Mutations in a minibinder against a Dyella response regulator

The target is a response regulator transcription factor from Dyella, possibly a single domain of it: MATATQTIRVSFLDDHALVRLGLSRFVEQQPDLVIAGSYGASAEALTGLATSPTDVLVLDYALAPGDLSGSELILALKKKYPALNIIVLTASIDEMHMSACLEAGAAGVAHKKLPLPELMNAIRTIHGGQRFIDFQLSQP

The starting design is an 83-residue minibinder: STDELISLFTKKEKKILKKIIKKLEKYLNNGEDKKVEKYLKEIESDPEMKKAYDKLKKIFEENEPLTFAEFVDDFMEEEEKLQ

The site combines a largely helical stretch of the target, from His16 to Arg25, with loop residues Lys112 and Lys113 and nearby Leu116. Binder helix 2 lies against target Ala17, Leu18 and Leu21, helix 3 forms a salt bridge with Arg25, and helix 4 covers Gly22, Leu23 and Leu116. Helix 5 and the loop before it run from the target's lysines to His16 and Leu18.

All structures and binding outcomes here are computed, and none comes from an assay. Each candidate is made from the best design so far, called the reference, and compared with it.

The first candidate combines Leu28→Val, Asn29→Asp and Leu40→Trp. Binder Leu28 rests on target Ala17 and Leu21, while Asn29 only grazes Ala17 and Arg20, and Leu40 just reaches Arg25. The predicted verdict on the trio is reduced binding. Val28 keeps the same partners, Asp29 forms a salt bridge with target Arg20, and Trp40 lies against Leu21 and Arg25, but binder Glu37 loses its salt bridge to Arg25. That loss may outweigh the gains, though no single mutation can be blamed.

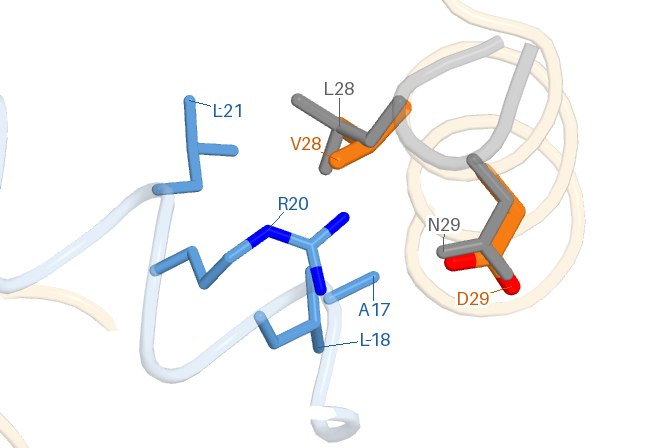
Leu28→Val and Asn29→Asp, with old side chains in gray, new ones in orange, and target Ala17, Leu18, Arg20 and Leu21 in blue. The close-ups each come from a single predicted structure, whose polar contacts are dashed; the description keeps to bonds found in a majority of the models.

Leu40→Phe alone changes the helix 3 leucine at the fringe of target Arg25. For this variant, binding probably deteriorates. Like tryptophan, phenylalanine settles against target Leu21 and Arg25, and the salt bridge from binder Glu37 again disappears. An aromatic ring here seems to buy its contact by disturbing a more useful charge pair.

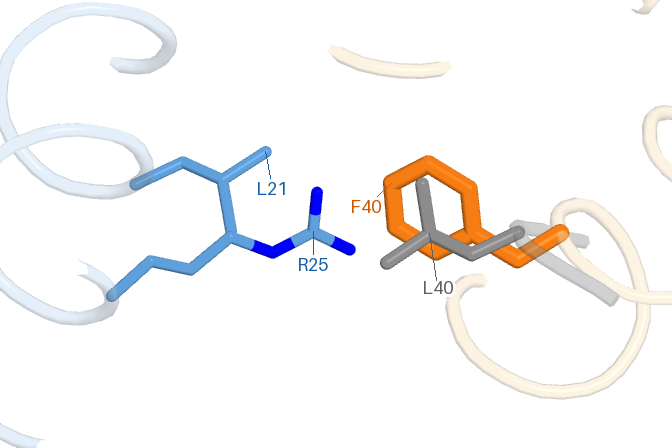
Leu40→Phe beside target Leu21 and Arg25.

Asp73→Gln removes the charge from a helix 5 residue that lightly brushes target His16. One would expect this variant to bind about as tightly as the reference. Gln73 has no lasting contact with the target, which suggests that the aspartate's light touch contributes little in this design. Asp73 stays.

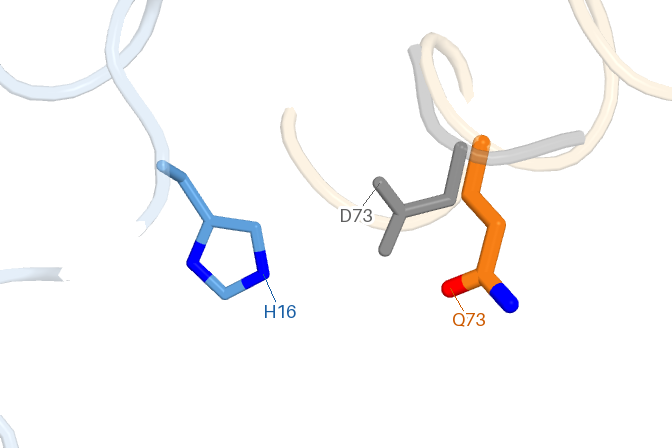
Asp73→Gln beside target His16.

Pro65→Leu alters the first residue of helix 5, where proline sits against target Leu116. Following this mutation, the binder is predicted to bind more tightly. Leu65 keeps the Leu116 contact, reaches target Leu23 and forms a backbone-to-backbone hydrogen bond with Lys112. The longer side chain probably fills the hydrophobic patch better, and leucine also has the backbone NH that proline lacks. This candidate becomes the reference.

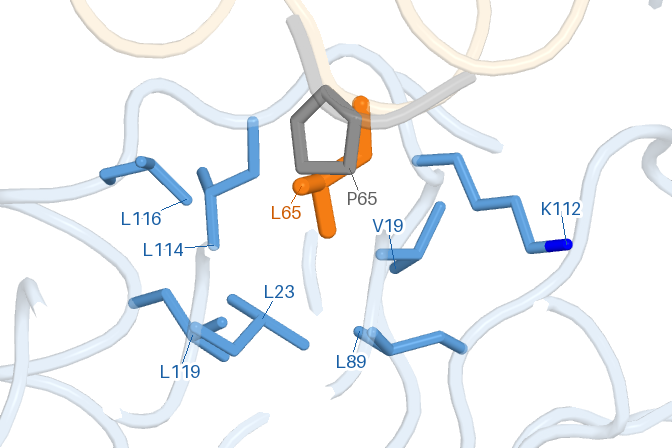
Pro65→Leu among target Val19, Leu23, Leu89, Lys112, Leu114, Leu116 and Leu119.

Glu64→Asp shortens the adjacent loop residue, which leans on target Lys113. The computed verdict is improved binding. Asp64 leans on the same lysine, so the contacts do not explain the gain. The shorter side chain may hold its negative charge more steadily near the lysine, or cap the start of helix 5, as aspartate often does. Asp64 is carried forward with Leu65.

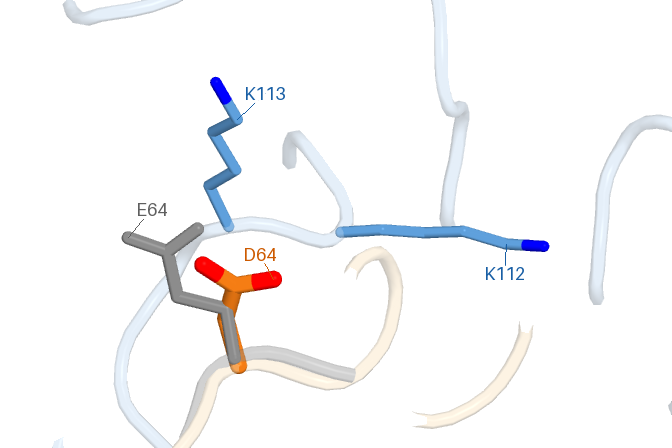
Glu64→Asp beside target Lys112 and Lys113.

Asp64→Ala trims that partner of target Lys113 to a methyl group. Binding to the target probably weakens. Ala64 still touches Lys113, so contact alone appears insufficient, and the carboxylate likely matters through its charge or its hold on the local backbone. The reference keeps Asp64.

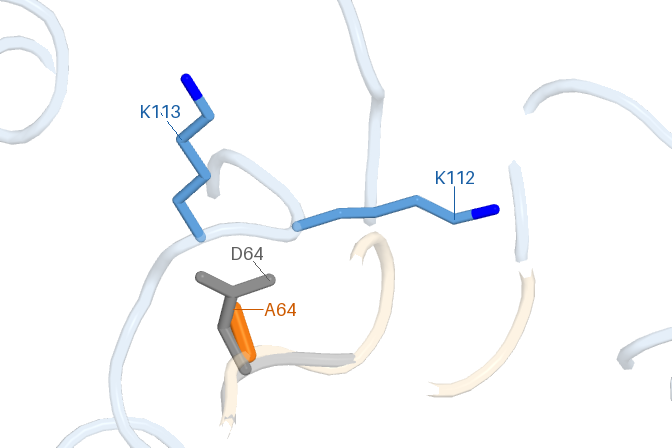
Asp64→Ala beside target Lys112 and Lys113.

Glu25→Gln neutralizes a helix 2 residue lying against target Ala17. One would expect the variant to hold the target about as well as the reference does. Gln25 touches Leu18 as well as Ala17, but neither the added contact nor the missing charge seems to matter much. The mutation is not kept.

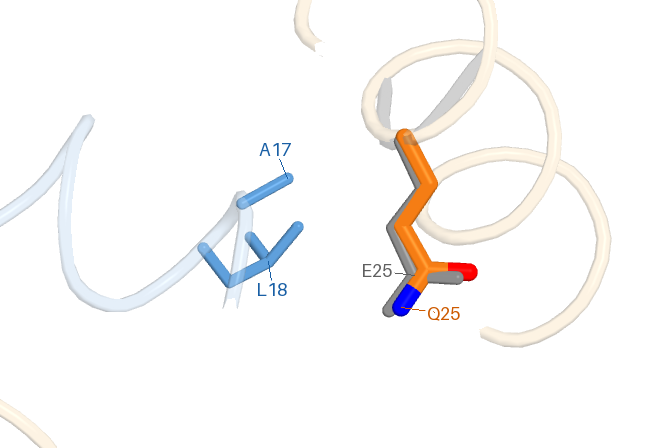
Glu25→Gln beside target Ala17 and Leu18.

Phe60→Tyr adds a hydroxyl to the helix 4 ring that covers target Gly22 and Leu116. With this change, the binder is predicted to bind less tightly. Tyr60 retains those contacts and hydrogen bonds to the target backbone at Gly22 and Leu23. Taking a hydroxyl out of water and fitting it into this hydrophobic patch may cost more than the hydrogen bonding returns. Phe60 remains.

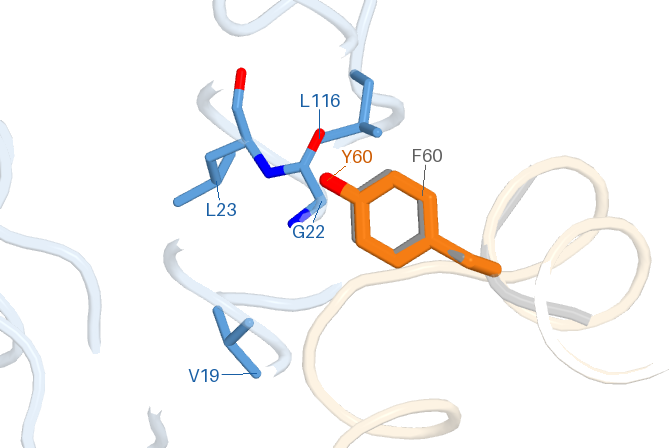
Phe60→Tyr among target Val19, Gly22, Leu23 and Leu116.

Asp64→Gly removes the loop side chain that meets target Lys113. The modelled verdict is greatly reduced binding. Gly64 only skims target Lys112, Lys113 and Leu114, and new contacts from binder Glu25 to Leu18 and from Leu65 to Val19 do not compensate. Glycine loses the carboxylate, as alanine does, but also gives up the packing and probably loosens the loop, which could explain the larger penalty.

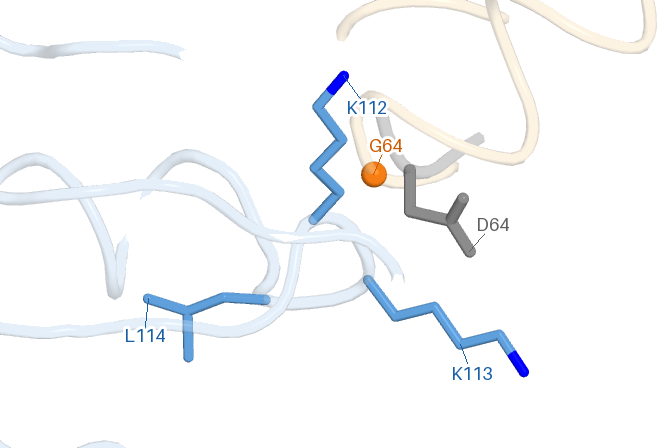
Asp64→Gly beside target Lys112, Lys113 and Leu114.

The next candidate joins Glu25→Val, Asp64→Gln and Ala69→Asn, at positions that contact target Ala17, Lys113 and His16, respectively. For this variant, binding probably deteriorates sharply. Val25 lies against Ala17 and Leu18, and Gln64 stays on Lys113 and hydrogen bonds to its backbone, while Asn69 makes only glancing contact with His16, Val19 and Lys112. Losing Asp64 is a plausible cause, given the other variants there, and asparagine may fit poorly where alanine sits snugly. The individual effects cannot be separated, and none of the mutations is kept.

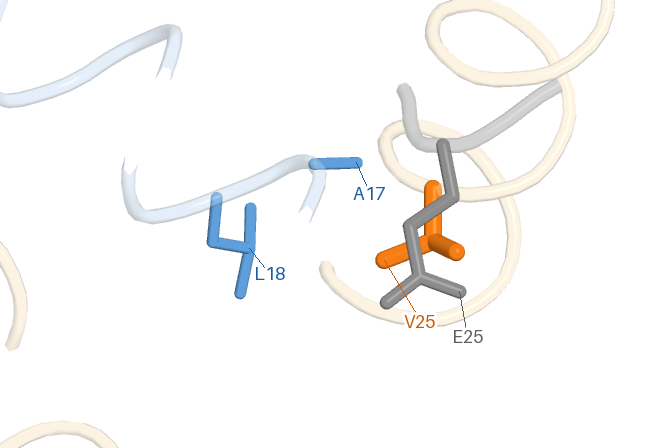
Glu25→Val beside target Ala17 and Leu18.

Asn29→Trp puts a large aromatic group on helix 2, where the reference's asparagine now hydrogen bonds to target Arg20. One would expect this variant to bind far more weakly than the reference. Trp29 finds no stable partner on the target, so the likely cost is a polar link lost with nothing in its place.

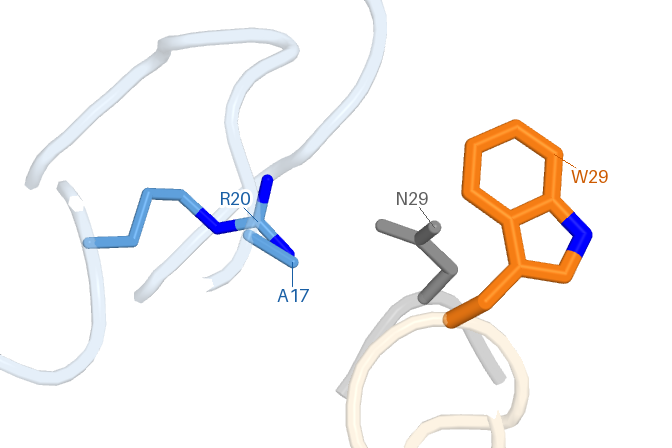
Asn29→Trp beside target Ala17 and Arg20.

Leu66→Gln changes a helix 5 residue that rests on target Lys112 and Lys113 and shares a backbone hydrogen bond with Lys112. After this mutation, the binder is expected to bind about as tightly as the reference. Gln66 keeps both lysines and adds target Ala91, though the hydrogen bond is gone. The position seems to accept a polar side chain that can still lie along the lysines. The reference is unchanged.

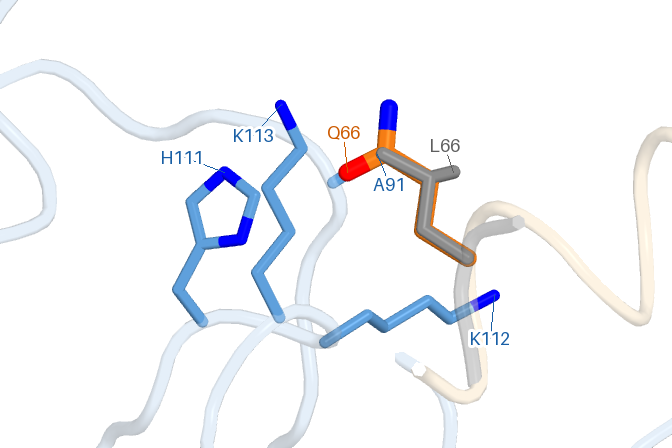
Leu66→Gln among target Ala91, His111, Lys112 and Lys113.

Asn29→Leu swaps the hydrogen-bond partner of target Arg20 for a nonpolar residue of similar size. The predicted verdict is much weaker binding. Leu29, like tryptophan, makes no persistent contact with the target. Because side chains of such different size fare alike, the missing polar amide is a likelier explanation than bulk. Asn29 stays.

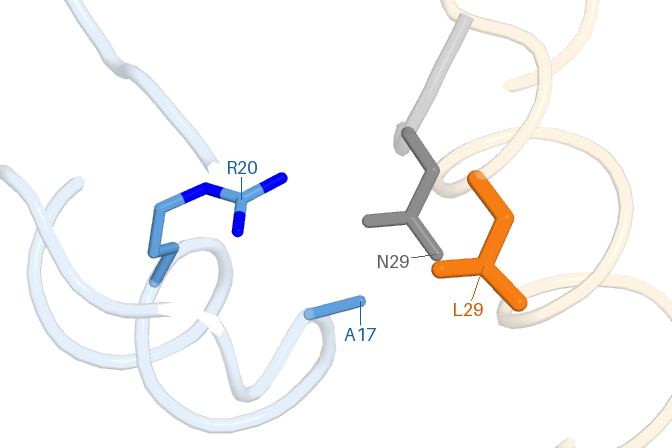
Asn29→Leu beside target Ala17 and Arg20.

Another candidate combines Glu61→Tyr in helix 4 with Leu66→Pro and Glu70→Lys in helix 5. Neither glutamate has a steady hold on the target, while Leu66 has its contacts with Lys112 and Lys113 and its backbone hydrogen bond. For this variant, binding probably improves. Tyr61 lies against target Phe26 and hydrogen bonds to Gln29, Pro66 stays on both lysines, and Lys70 makes no lasting contact.

The surrounding interface shifts too. Binder Leu24 moves from target Leu18 to Leu21, Ile21 leaves Leu18, Glu25 gains Leu18, and Val72 gains His16. The backbone hydrogen bonds from binder positions 65 and 66 to Lys112 are lost. The tyrosine's reach along the target helix is an appealing explanation, and proline may steady the first turn of helix 5, but no variant isolates either effect. All three mutations enter the reference.

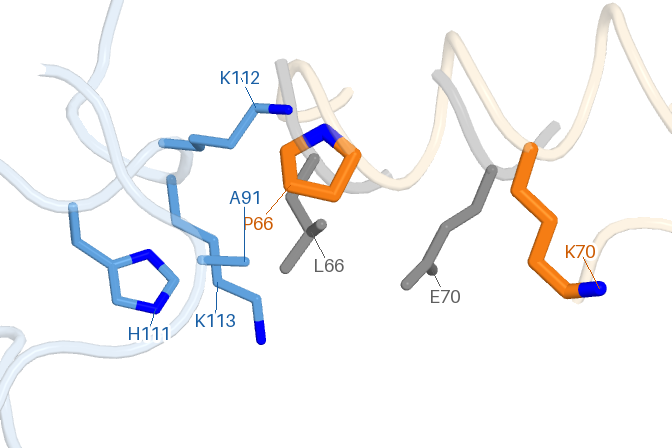
Leu66→Pro and Glu70→Lys, with target Ala91, His111, Lys112 and Lys113.

Leu82→Glu places a charge near the binder's C-terminus, where leucine has no regular contact with the target. One would expect binding much like that of the reference. Glu82 is equally uninvolved, probably because it lies too far from the site, and the mutation is not adopted.

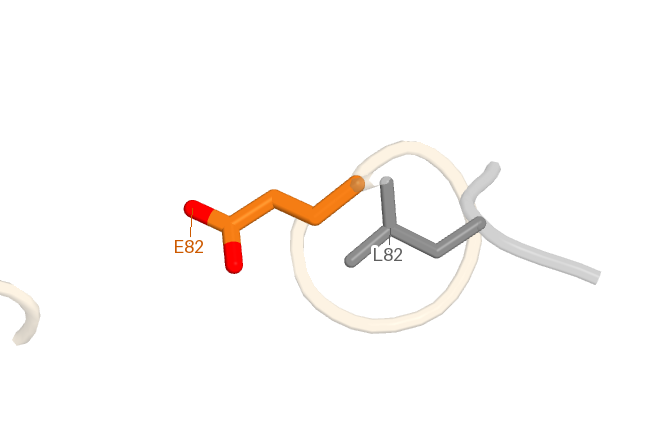
Leu82→Glu, with the old binder laid onto the new pose and no target residue close enough to draw.

Phe60→Tyr is now made in the updated reference, where phenylalanine contacts target Gly22, Leu23 and Leu116. Following this mutation, the binder is predicted to bind far less tightly. Tyr60 stays on Gly22 and Leu116 but exchanges packing against Leu23 for a hydrogen bond to its backbone. Binder Ile21 and Leu24 return to target Leu18, Glu25 leaves it, and Leu65 gains Val19. A penalty in both backgrounds supports the inference that this patch accommodates a hydroxyl poorly.

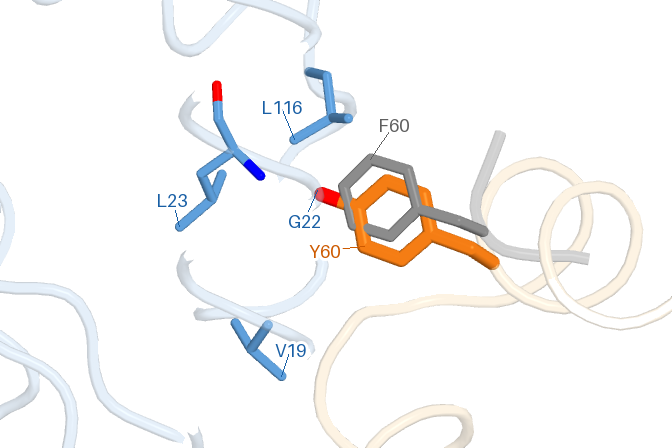
Phe60→Tyr in the updated reference, among target Val19, Gly22, Leu23 and Leu116.

The best design overall carries Glu61→Tyr, Glu64→Asp, Pro65→Leu, Leu66→Pro and Glu70→Lys. It is predicted to bind far better than the starting design, and its interface is modelled with confidence.

Its sequence is: STDELISLFTKKEKKILKKIIKKLEKYLNNGEDKKVEKYLKEIESDPEMKKAYDKLKKIFYENDLPTFAKFVDDFMEEEEKLQ

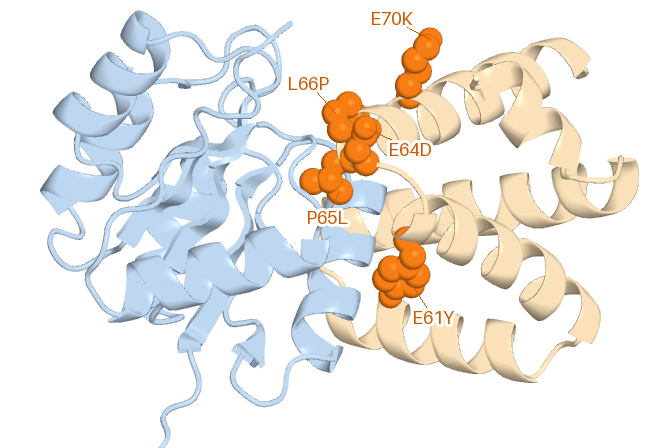
The whole final complex, with the target in pale blue, the binder in pale orange and the side chains that differ from the start as orange spheres.

The predictions favor a binder with a hydrophobic center and well-placed polar groups around it. Binder Phe60 and Leu65 cover target Leu23 and Leu116, with a plain aromatic ring preferred at 60 and leucine preferred over proline at 65. Binder Leu24, Leu28, Phe68, Ala69 and Val72 cover the stretch from target His16 to Leu21, though none is tested alone. At the edges, the favored binder residues are Asn29 for its hydrogen bond to Arg20, Glu37 for its apparently useful salt bridge to Arg25, and the short, acidic Asp64 against Lys113. Tyr61, reaching target Phe26 and Gln29, is favored as part of a set with Pro66 and Lys70.

The predictions argue against aromatic residues at binder position 40, hydrophobic replacements at 29, tyrosine at 60, and alanine or glycine at 64. Glutamine at 25, 66 or 73 and glutamate at 82 make little difference where they are tried. On this target, an added contact does not by itself improve predicted binding, particularly when it comes with a broken salt bridge or puts a polar group in the hydrophobic center.